The binder covers a patch of the flagellar protein FlbD made up of a helix that mixes acidic and hydrophobic side chains, a neighbouring strand, and the glutamate-rich C-terminal loop. All structures and binding effects described here are computed predictions, not measurements.

Target: MIEVTRLNGKGFMLNALHIEQIESFPDTTITLANGKKFVVKENEDQLQEKIISFYRKIQVISLNQGIEEFE

Starting antibody Fv: VH: EVQLVESGAEVKKPGSSVKVSCKASGGSIRDLVISWVRQAPGQGLEWMGRISLFPKNTRYAQKFQGRVTITADESTSTAYMELSSLRSEDTAVYYCARLILRDGRAIMNYWGQGTTVTVSS VL: QSALTQPASVSGSLGQSVTISCTGTSSDIGDDFKASWYQQHPGKAPNLMIYDTKRRRGVSNRFSGSKSGNTASLTISGLQAEDEADYYCSSETKNSRTVFGGGTKLTVL

Predicted complex (target, then binder):
Amino acid sequence: MIEVTRLNGKGFMLNALHIEQIESFPDTTITLANGKKFVVKENEDQLQEKIISFYRKIQVISLNQGIEEFE
Amino acid sequence: EVQLVESGAEVKKPGSSVKVSCKASGGSIRDLVISWVRQAPGQGLEWMGRISLFPKNTRYAQKFQGRVTITADESTSTAYMELSSLRSEDTAVYYCARLILRDGRAIMNYWGQGTTVTVSS
Amino acid sequence: QSALTQPASVSGSLGQSVTISCTGTSSDIGDDFKASWYQQHPGKAPNLMIYDTKRRRGVSNRFSGSKSGNTASLTISGLQAEDEADYYCSSETKNSRTVFGGGTKLTVL
């Protein structure tokens, strides 16, 4: 589950496994695999970061390789 | 670590299209966000767009909207940038770069060596 | 048009320090300004040096990043001949689009 924010500022939890596509028109729209759509405040990068972090936690994607290390 | 290998130099006529490839090794393209950046001779860096496959996301710079198509093929671990209706001002080195996301911001940490595209009549 | 402004060139003598500025000049950049810094030698791809105020692993501690308001700064101390290169700052618009500054040519005298 990831937390996302409706345009009115109210947060809700979304199962990231159901996300098919994200894009902006200019507000960011999440399209689920079943065709449902949600418009959220998070931009594409913020949302993608949340999704990638979730998939790493449940071990769907191995993204620790190539994570940039900073001081 | 992940390496990005781009296709060879191309010479194109005005009005044609070019499709540059960017093969990822040391990791799957499925796990990457790939950005495309070009640099005309003697000029600065110009961001063109990006792609991810998981989740599916494509974003284009407004300047290139309608002329650029960015795709990826998971089975060959290769991203592509196609630029149509070429003009002489499209002569540039075209880079692919791997993005990482920090604080909701994109950082290009690994770059291909660039593909020179020359558009001449 | 670049939403990020850099000086076209800077110069310094061997062993001295130089600072390259990068100022957000568009409302599209937003309030929490964070810049990345890239070094590019002639004929080579850009190389990530710094994100915000943090050095990339393996980058010399002679390179440091700082910021104040809408201006980020790259400082290079103890200048060496190999530091002669083009330097680009980069950030993102609120619409998840990457922008680059116009670049700064560093000349080591």

Numbering is sequential along each chain, not an antibody scheme. Each design is built from and compared with the best so far, called the reference.

Design 1 is heavy-chain L101E + R102H, in CDR-H3. The starting Fv cannot be placed reliably on FlbD, so the old contacts are unknown. The pair is predicted to bind worse. Its placement is also uncertain, leaving no structural explanation.

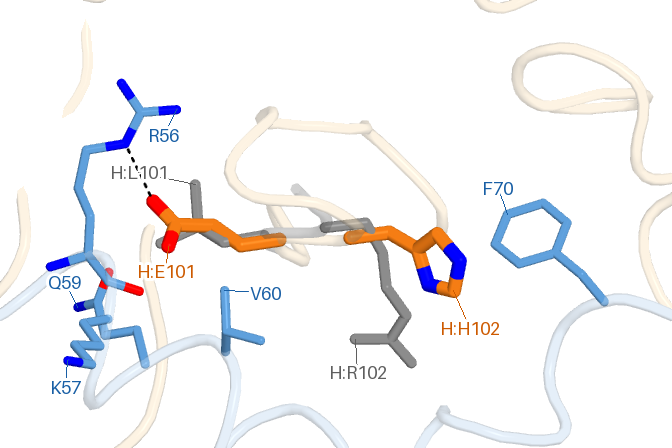
Heavy-chain L101E + R102H, with the old binder laid onto the new pose, showing old side chains in gray, new ones in orange and target R56, K57, Q59, V60 and F70 in blue. The close-ups each come from a single predicted structure, whose polar contacts are dashed; some don't hold up in repeat predictions, and the text doesn't count them.

Design 2 changes the same leucine alone, with heavy-chain L101R. Predicted binding is worse, again without a dependable pose to say why.

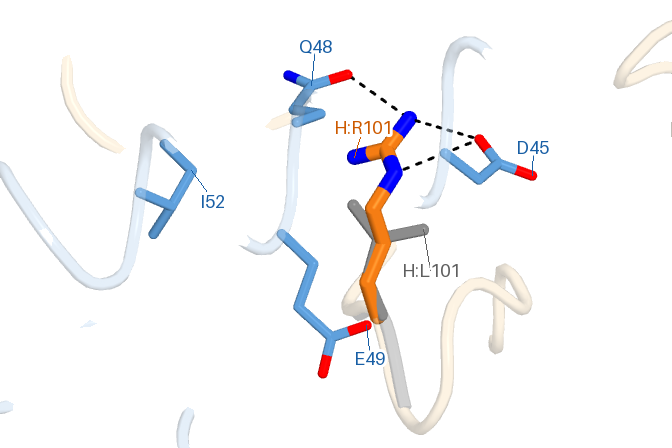
Heavy-chain L101R with target D45, Q48, E49 and I52.

Design 3, heavy-chain L101F, is predicted to bind better and becomes the reference. The Fv now has a defined pose, with the phenylalanine against target helix residues D45, Q48, E49 and I52. A broad ring probably suits the surface formed by the isoleucine and the carbon stems of its polar neighbours.

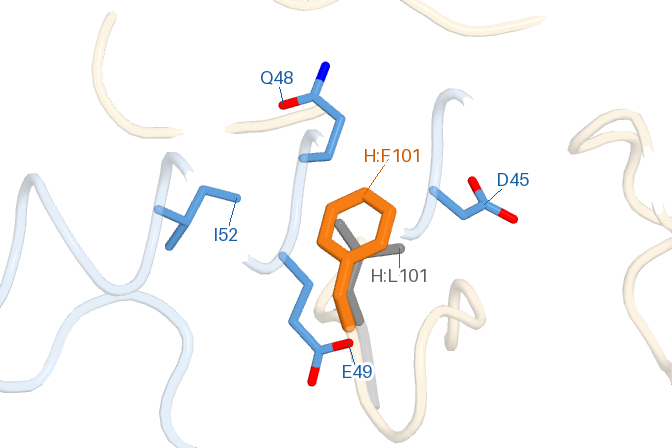
Heavy-chain L101F with target D45, Q48, E49 and I52.

Design 4 combines heavy-chain D31Y + light-chain G30R. The CDR-H1 aspartate rests on target I61 and Q65, while the CDR-L1 glycine has no lasting contact. The design is predicted to bind much better, and both substitutions join the reference. The tyrosine lies against target Y55, V60 and I61, and the arginine grazes target N43 and Q46. Replacing a charge with a ring on a hydrophobic patch is plausibly helpful, but neither substitution is tested alone.

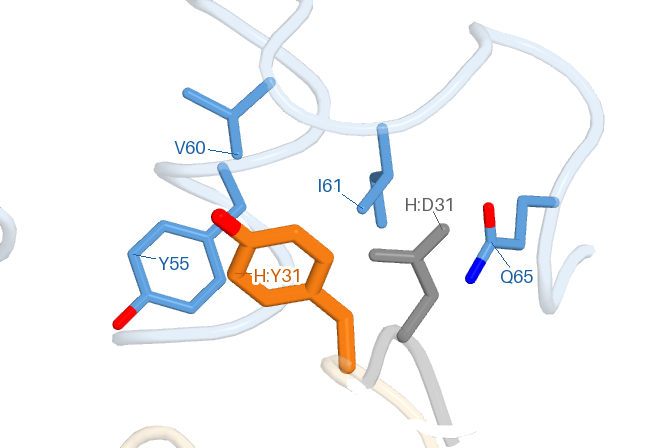
Heavy-chain D31Y with target Y55, V60, I61 and Q65.

Design 5, heavy-chain F101S + light-chain K54V, replaces the ring on the helix and a CDR-L2 lysine touching target F70 and E71. It is predicted to bind much worse. Serine hydrogen-bonds to target D45 but misses E49 and I52, and valine makes no steady contact. Lost packing at either site could be responsible.

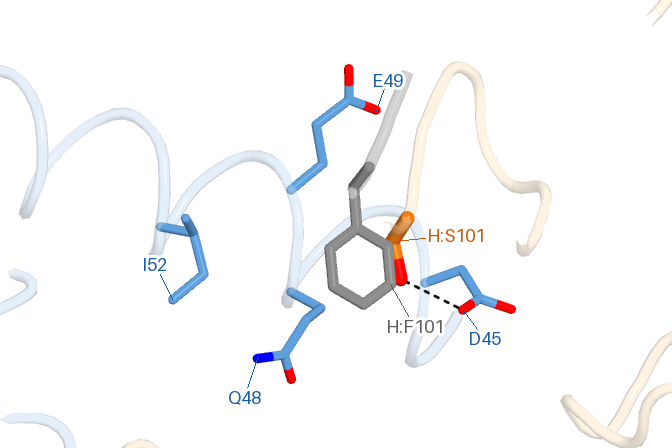
Heavy-chain F101S with target D45, Q48, E49 and I52.

Design 6 is light-chain Y51I + R56H. The framework tyrosine and CDR-L2 arginine both touch target F70, and the arginine forms a salt bridge with target E68. Predicted binding is worse. Neither replacement keeps contact with FlbD, which suggests a looser hold on its C-terminal loop.

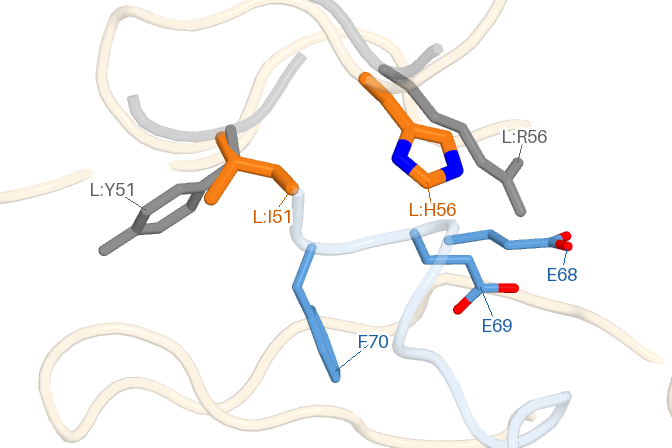
Light-chain Y51I + R56H with target E68, E69 and F70.

Design 7, heavy-chain L32G + light-chain R56W, changes a CDR-H1 leucine that brushes target Q65, along with that same arginine. This version is predicted to bind worse. Glycine loses touch with the target, while tryptophan spreads across target I67 through F70. The extra packing may not repay the lost salt bridge, or the glycine may loosen its own loop.

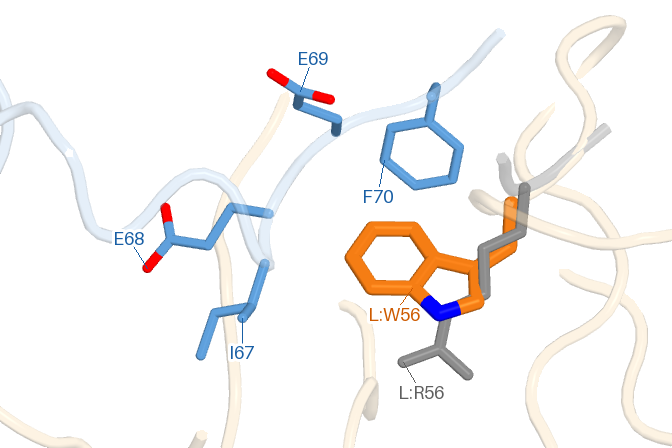
Light-chain R56W with target I67, E68, E69 and F70.

Design 8, heavy-chain Y31R + light-chain R30G, replaces the tyrosine on the hydrophobic patch and the arginine grazing target N43 and Q46. The prediction is much worse binding. The new arginine keeps target Y55 but not V60 or I61, and heavy-chain hydrogen bonds to target E68 disappear. A charge probably suits this patch poorly, although the light-chain reversion may contribute.

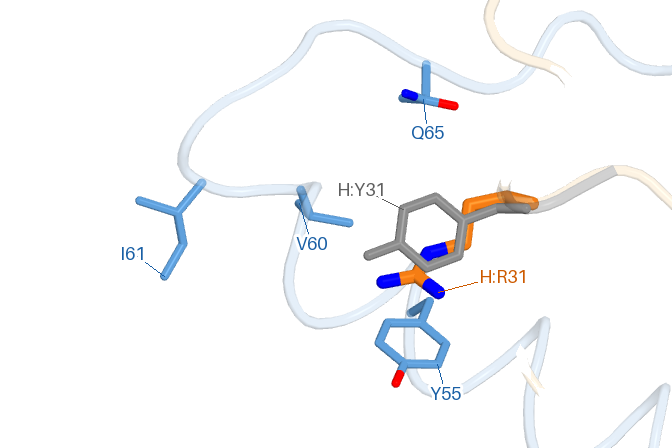
Heavy-chain Y31R with target Y55, V60, I61 and Q65.

Design 9, heavy-chain F101N, changes only the ring lying on the target helix. It is predicted to bind much worse. Asparagine hydrogen-bonds to target D45 and touches E49, but gives up Q48 and I52. This isolates the position, and suggests that a new hydrogen bond cannot replace the ring's packing.

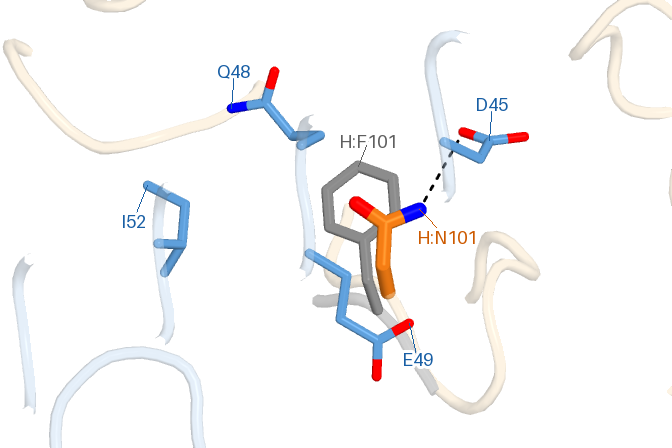
Heavy-chain F101N with target D45, Q48, E49 and I52.

Design 10, heavy-chain Y31H + light-chain Y51I, swaps the tyrosines on the hydrophobic patch and on target F70. Binding is predicted to be worse. Both replacements keep those partners, but light-chain L48 loses target F70 and light-chain K54 loses target E71. The smaller side chains may fill these sites less completely.

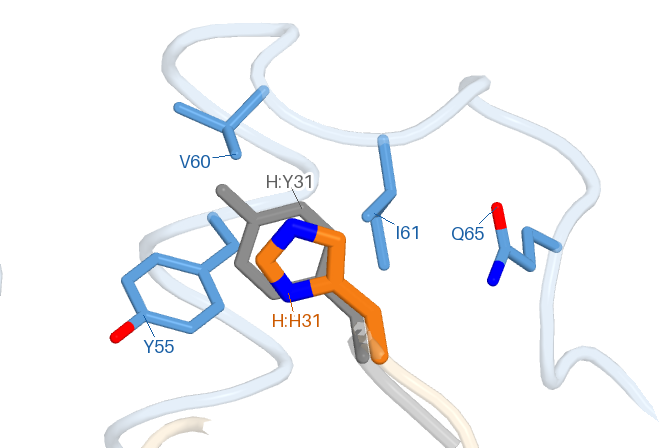
Heavy-chain Y31H with target Y55, V60, I61 and Q65.

Design 11 is heavy-chain D103Y, at a CDR-H3 residue whose backbone hydrogen-bonds to target E49. It is predicted to bind worse. That bond survives and the ring gains nothing, while light-chain K94 and S96 lose contacts with target N43 and D45 respectively. The local contacts do not explain the result.

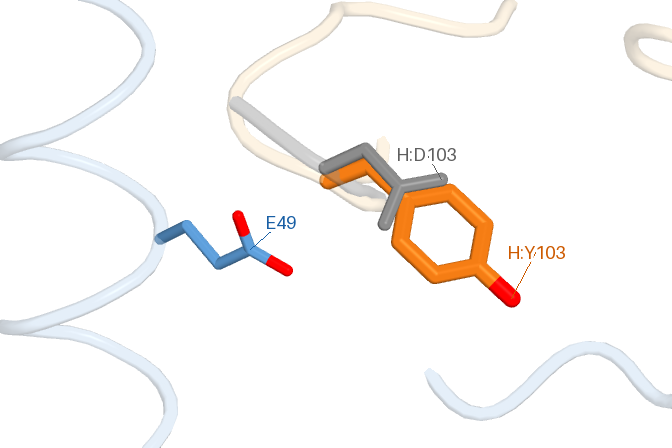
Heavy-chain D103Y with target E49.

Design 12 is heavy-chain G104Y + light-chain K54S. The glycine's backbone also bonds to target E49, and the lysine touches target F70 and E71. Predicted binding is about the same, so the reference stays. Tyrosine adds packing on target Q46 and E49, but serine keeps only target F70, and heavy-chain F101 slips off target I52. Gains and losses may cancel.

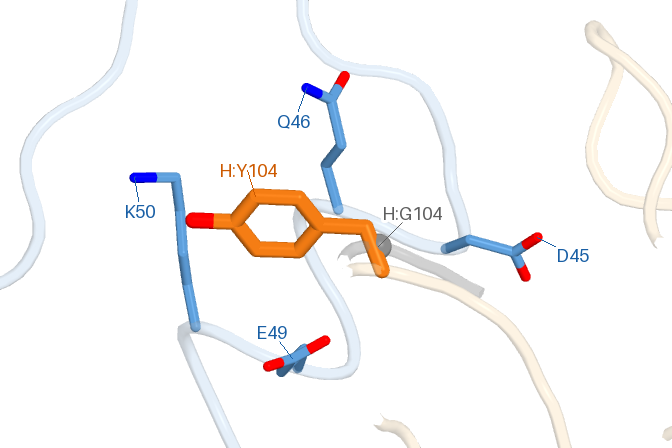
Heavy-chain G104Y with target D45, Q46, E49 and K50.

Design 13 is heavy-chain N57D, in CDR-H2. The asparagine hydrogen-bonds to the backbone of target I22 and to target E44 and Q48. The design is predicted to bind much worse, and can no longer be placed reliably. Aspartate has nearly the same shape, so the likely trouble is losing a hydrogen-bond donor and putting a negative charge beside target E44.

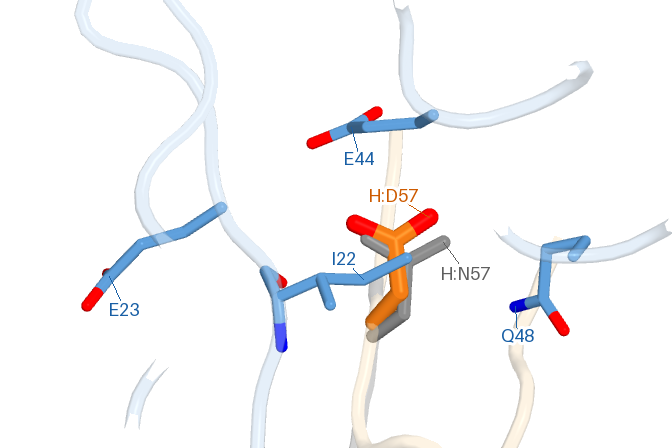
Heavy-chain N57D, laid onto the reference's pose, with target I22, E23, E44 and Q48.

Design 14, heavy-chain Y31F + R50Y, changes the tyrosine on the hydrophobic patch and a CDR-H2 arginine salt-bridged to target D45. Predicted binding is much worse. Phenylalanine keeps the patch contacts, while the new tyrosine trades the salt bridge for a hydrogen bond, and heavy-chain N57 loses its hydrogen bonds. A bulky ring may disturb CDR-H2, though the hydroxyl removed from CDR-H1 could matter too.

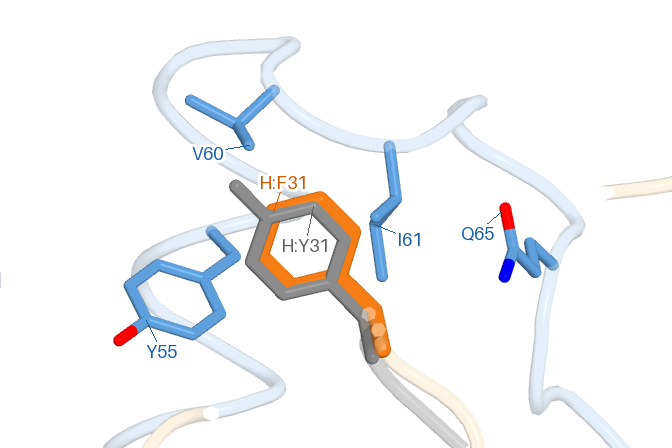
Heavy-chain Y31F with target Y55, V60, I61 and Q65.

Design 15, heavy-chain G104Q, adds a side chain to the glycine bonded to target E49. It is predicted to bind worse. Glutamine keeps that bond and adds one to target Q46, but heavy-chain D103 loses its own backbone bond to target E49, perhaps because the loop shifts.

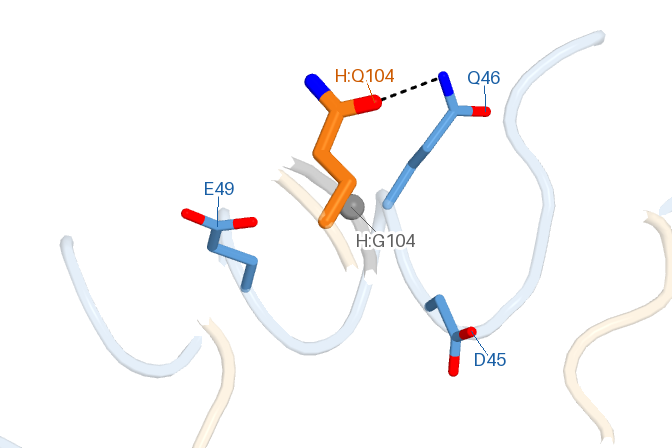
Heavy-chain G104Q with target D45, Q46 and E49.

Design 16, heavy-chain R59T + F101M, replaces a CDR-H2 arginine salt-bridged to target E44 and the ring on the helix. The pair is predicted to bind much worse. Threonine only hydrogen-bonds to target E44, and methionine reaches target Q48 and E49 but not D45 or I52. Both the lost charge pair and the reduced coverage are plausible causes.

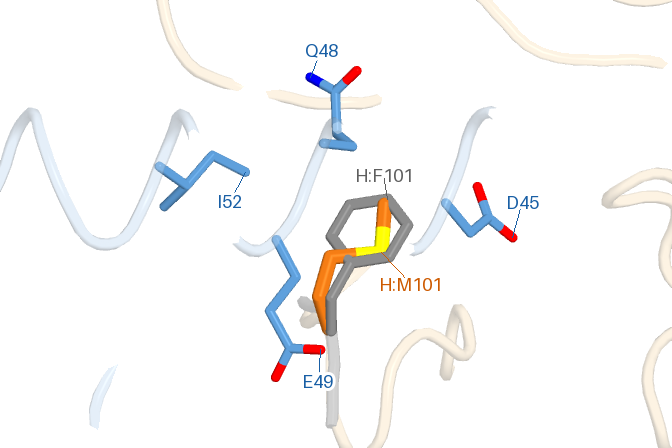
Heavy-chain F101M with target D45, Q48, E49 and I52.

Design 17 is heavy-chain R50N + light-chain K94N. The arginine pairs with target D45, and the CDR-L3 lysine's backbone bonds to target N43. This design is predicted to bind better and becomes the reference. The heavy-chain asparagine has no lasting contact and the light-chain one only skims target N43, but heavy-chain R59 now bridges target D45 as well as E44. Removing a nearby positive charge may free that arginine to serve both acids, although neither substitution can be credited alone.

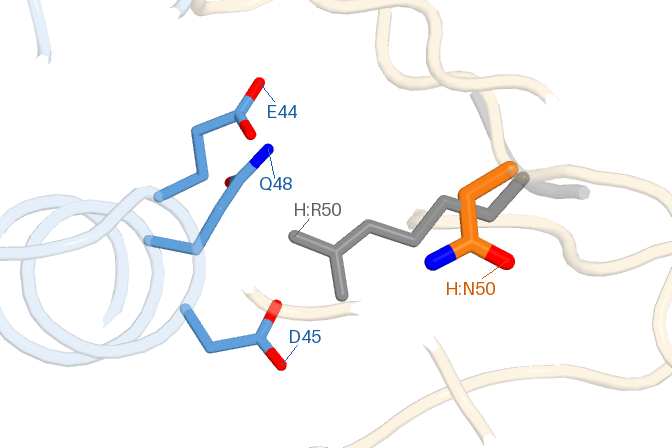
Heavy-chain R50N with target E44, D45 and Q48.

Design 17 is the best overall and is predicted to bind much better than the start. It carries heavy-chain D31Y + R50N + L101F and light-chain G30R + K94N.

Final Fv: VH: EVQLVESGAEVKKPGSSVKVSCKASGGSIRYLVISWVRQAPGQGLEWMGNISLFPKNTRYAQKFQGRVTITADESTSTAYMELSSLRSEDTAVYYCARLIFRDGRAIMNYWGQGTTVTVSS VL: QSALTQPASVSGSLGQSVTISCTGTSSDIRDDFKASWYQQHPGKAPNLMIYDTKRRRGVSNRFSGSKSGNTASLTISGLQAEDEADYYCSSETNNSRTVFGGGTKLTVL

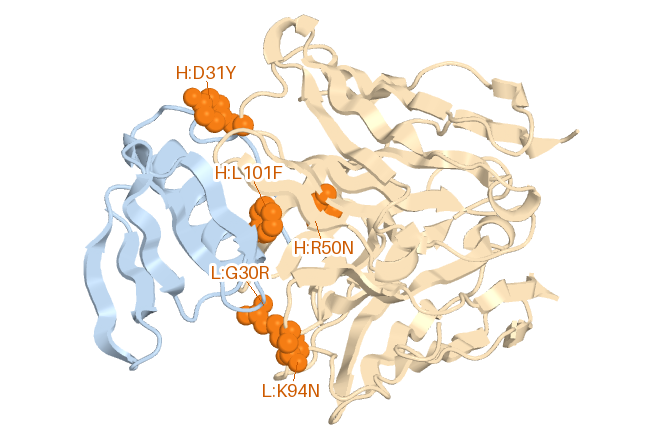
The final complex, with FlbD in pale blue, the Fv in pale orange and side chains that differ from the start as orange spheres.

For this target, the predictions favor aromatic packing surrounded by hydrogen-bond donors and well-placed positive charges. The clearest preferences are phenylalanine at heavy-chain 101, on the helix, and asparagine at heavy-chain 57, linking target I22 and E44. Paired substitutions also support tyrosine at heavy-chain 31 on the hydrophobic patch, tyrosine at light-chain 51 against target F70, and arginines at heavy-chain 59 and light-chain 56 facing target E44/D45 and E68 respectively.

The predictions disfavor charged or small polar residues at heavy-chain 101, a charge at heavy-chain 31 and an acid at heavy-chain 57. The larger side chains tried at heavy-chain 103 and 104, where the backbone does the bonding, bring no predicted gain. Even on this acidic surface, placement of positive charge seems to matter more than its amount, since the best design gives up both heavy-chain R50 and light-chain K94.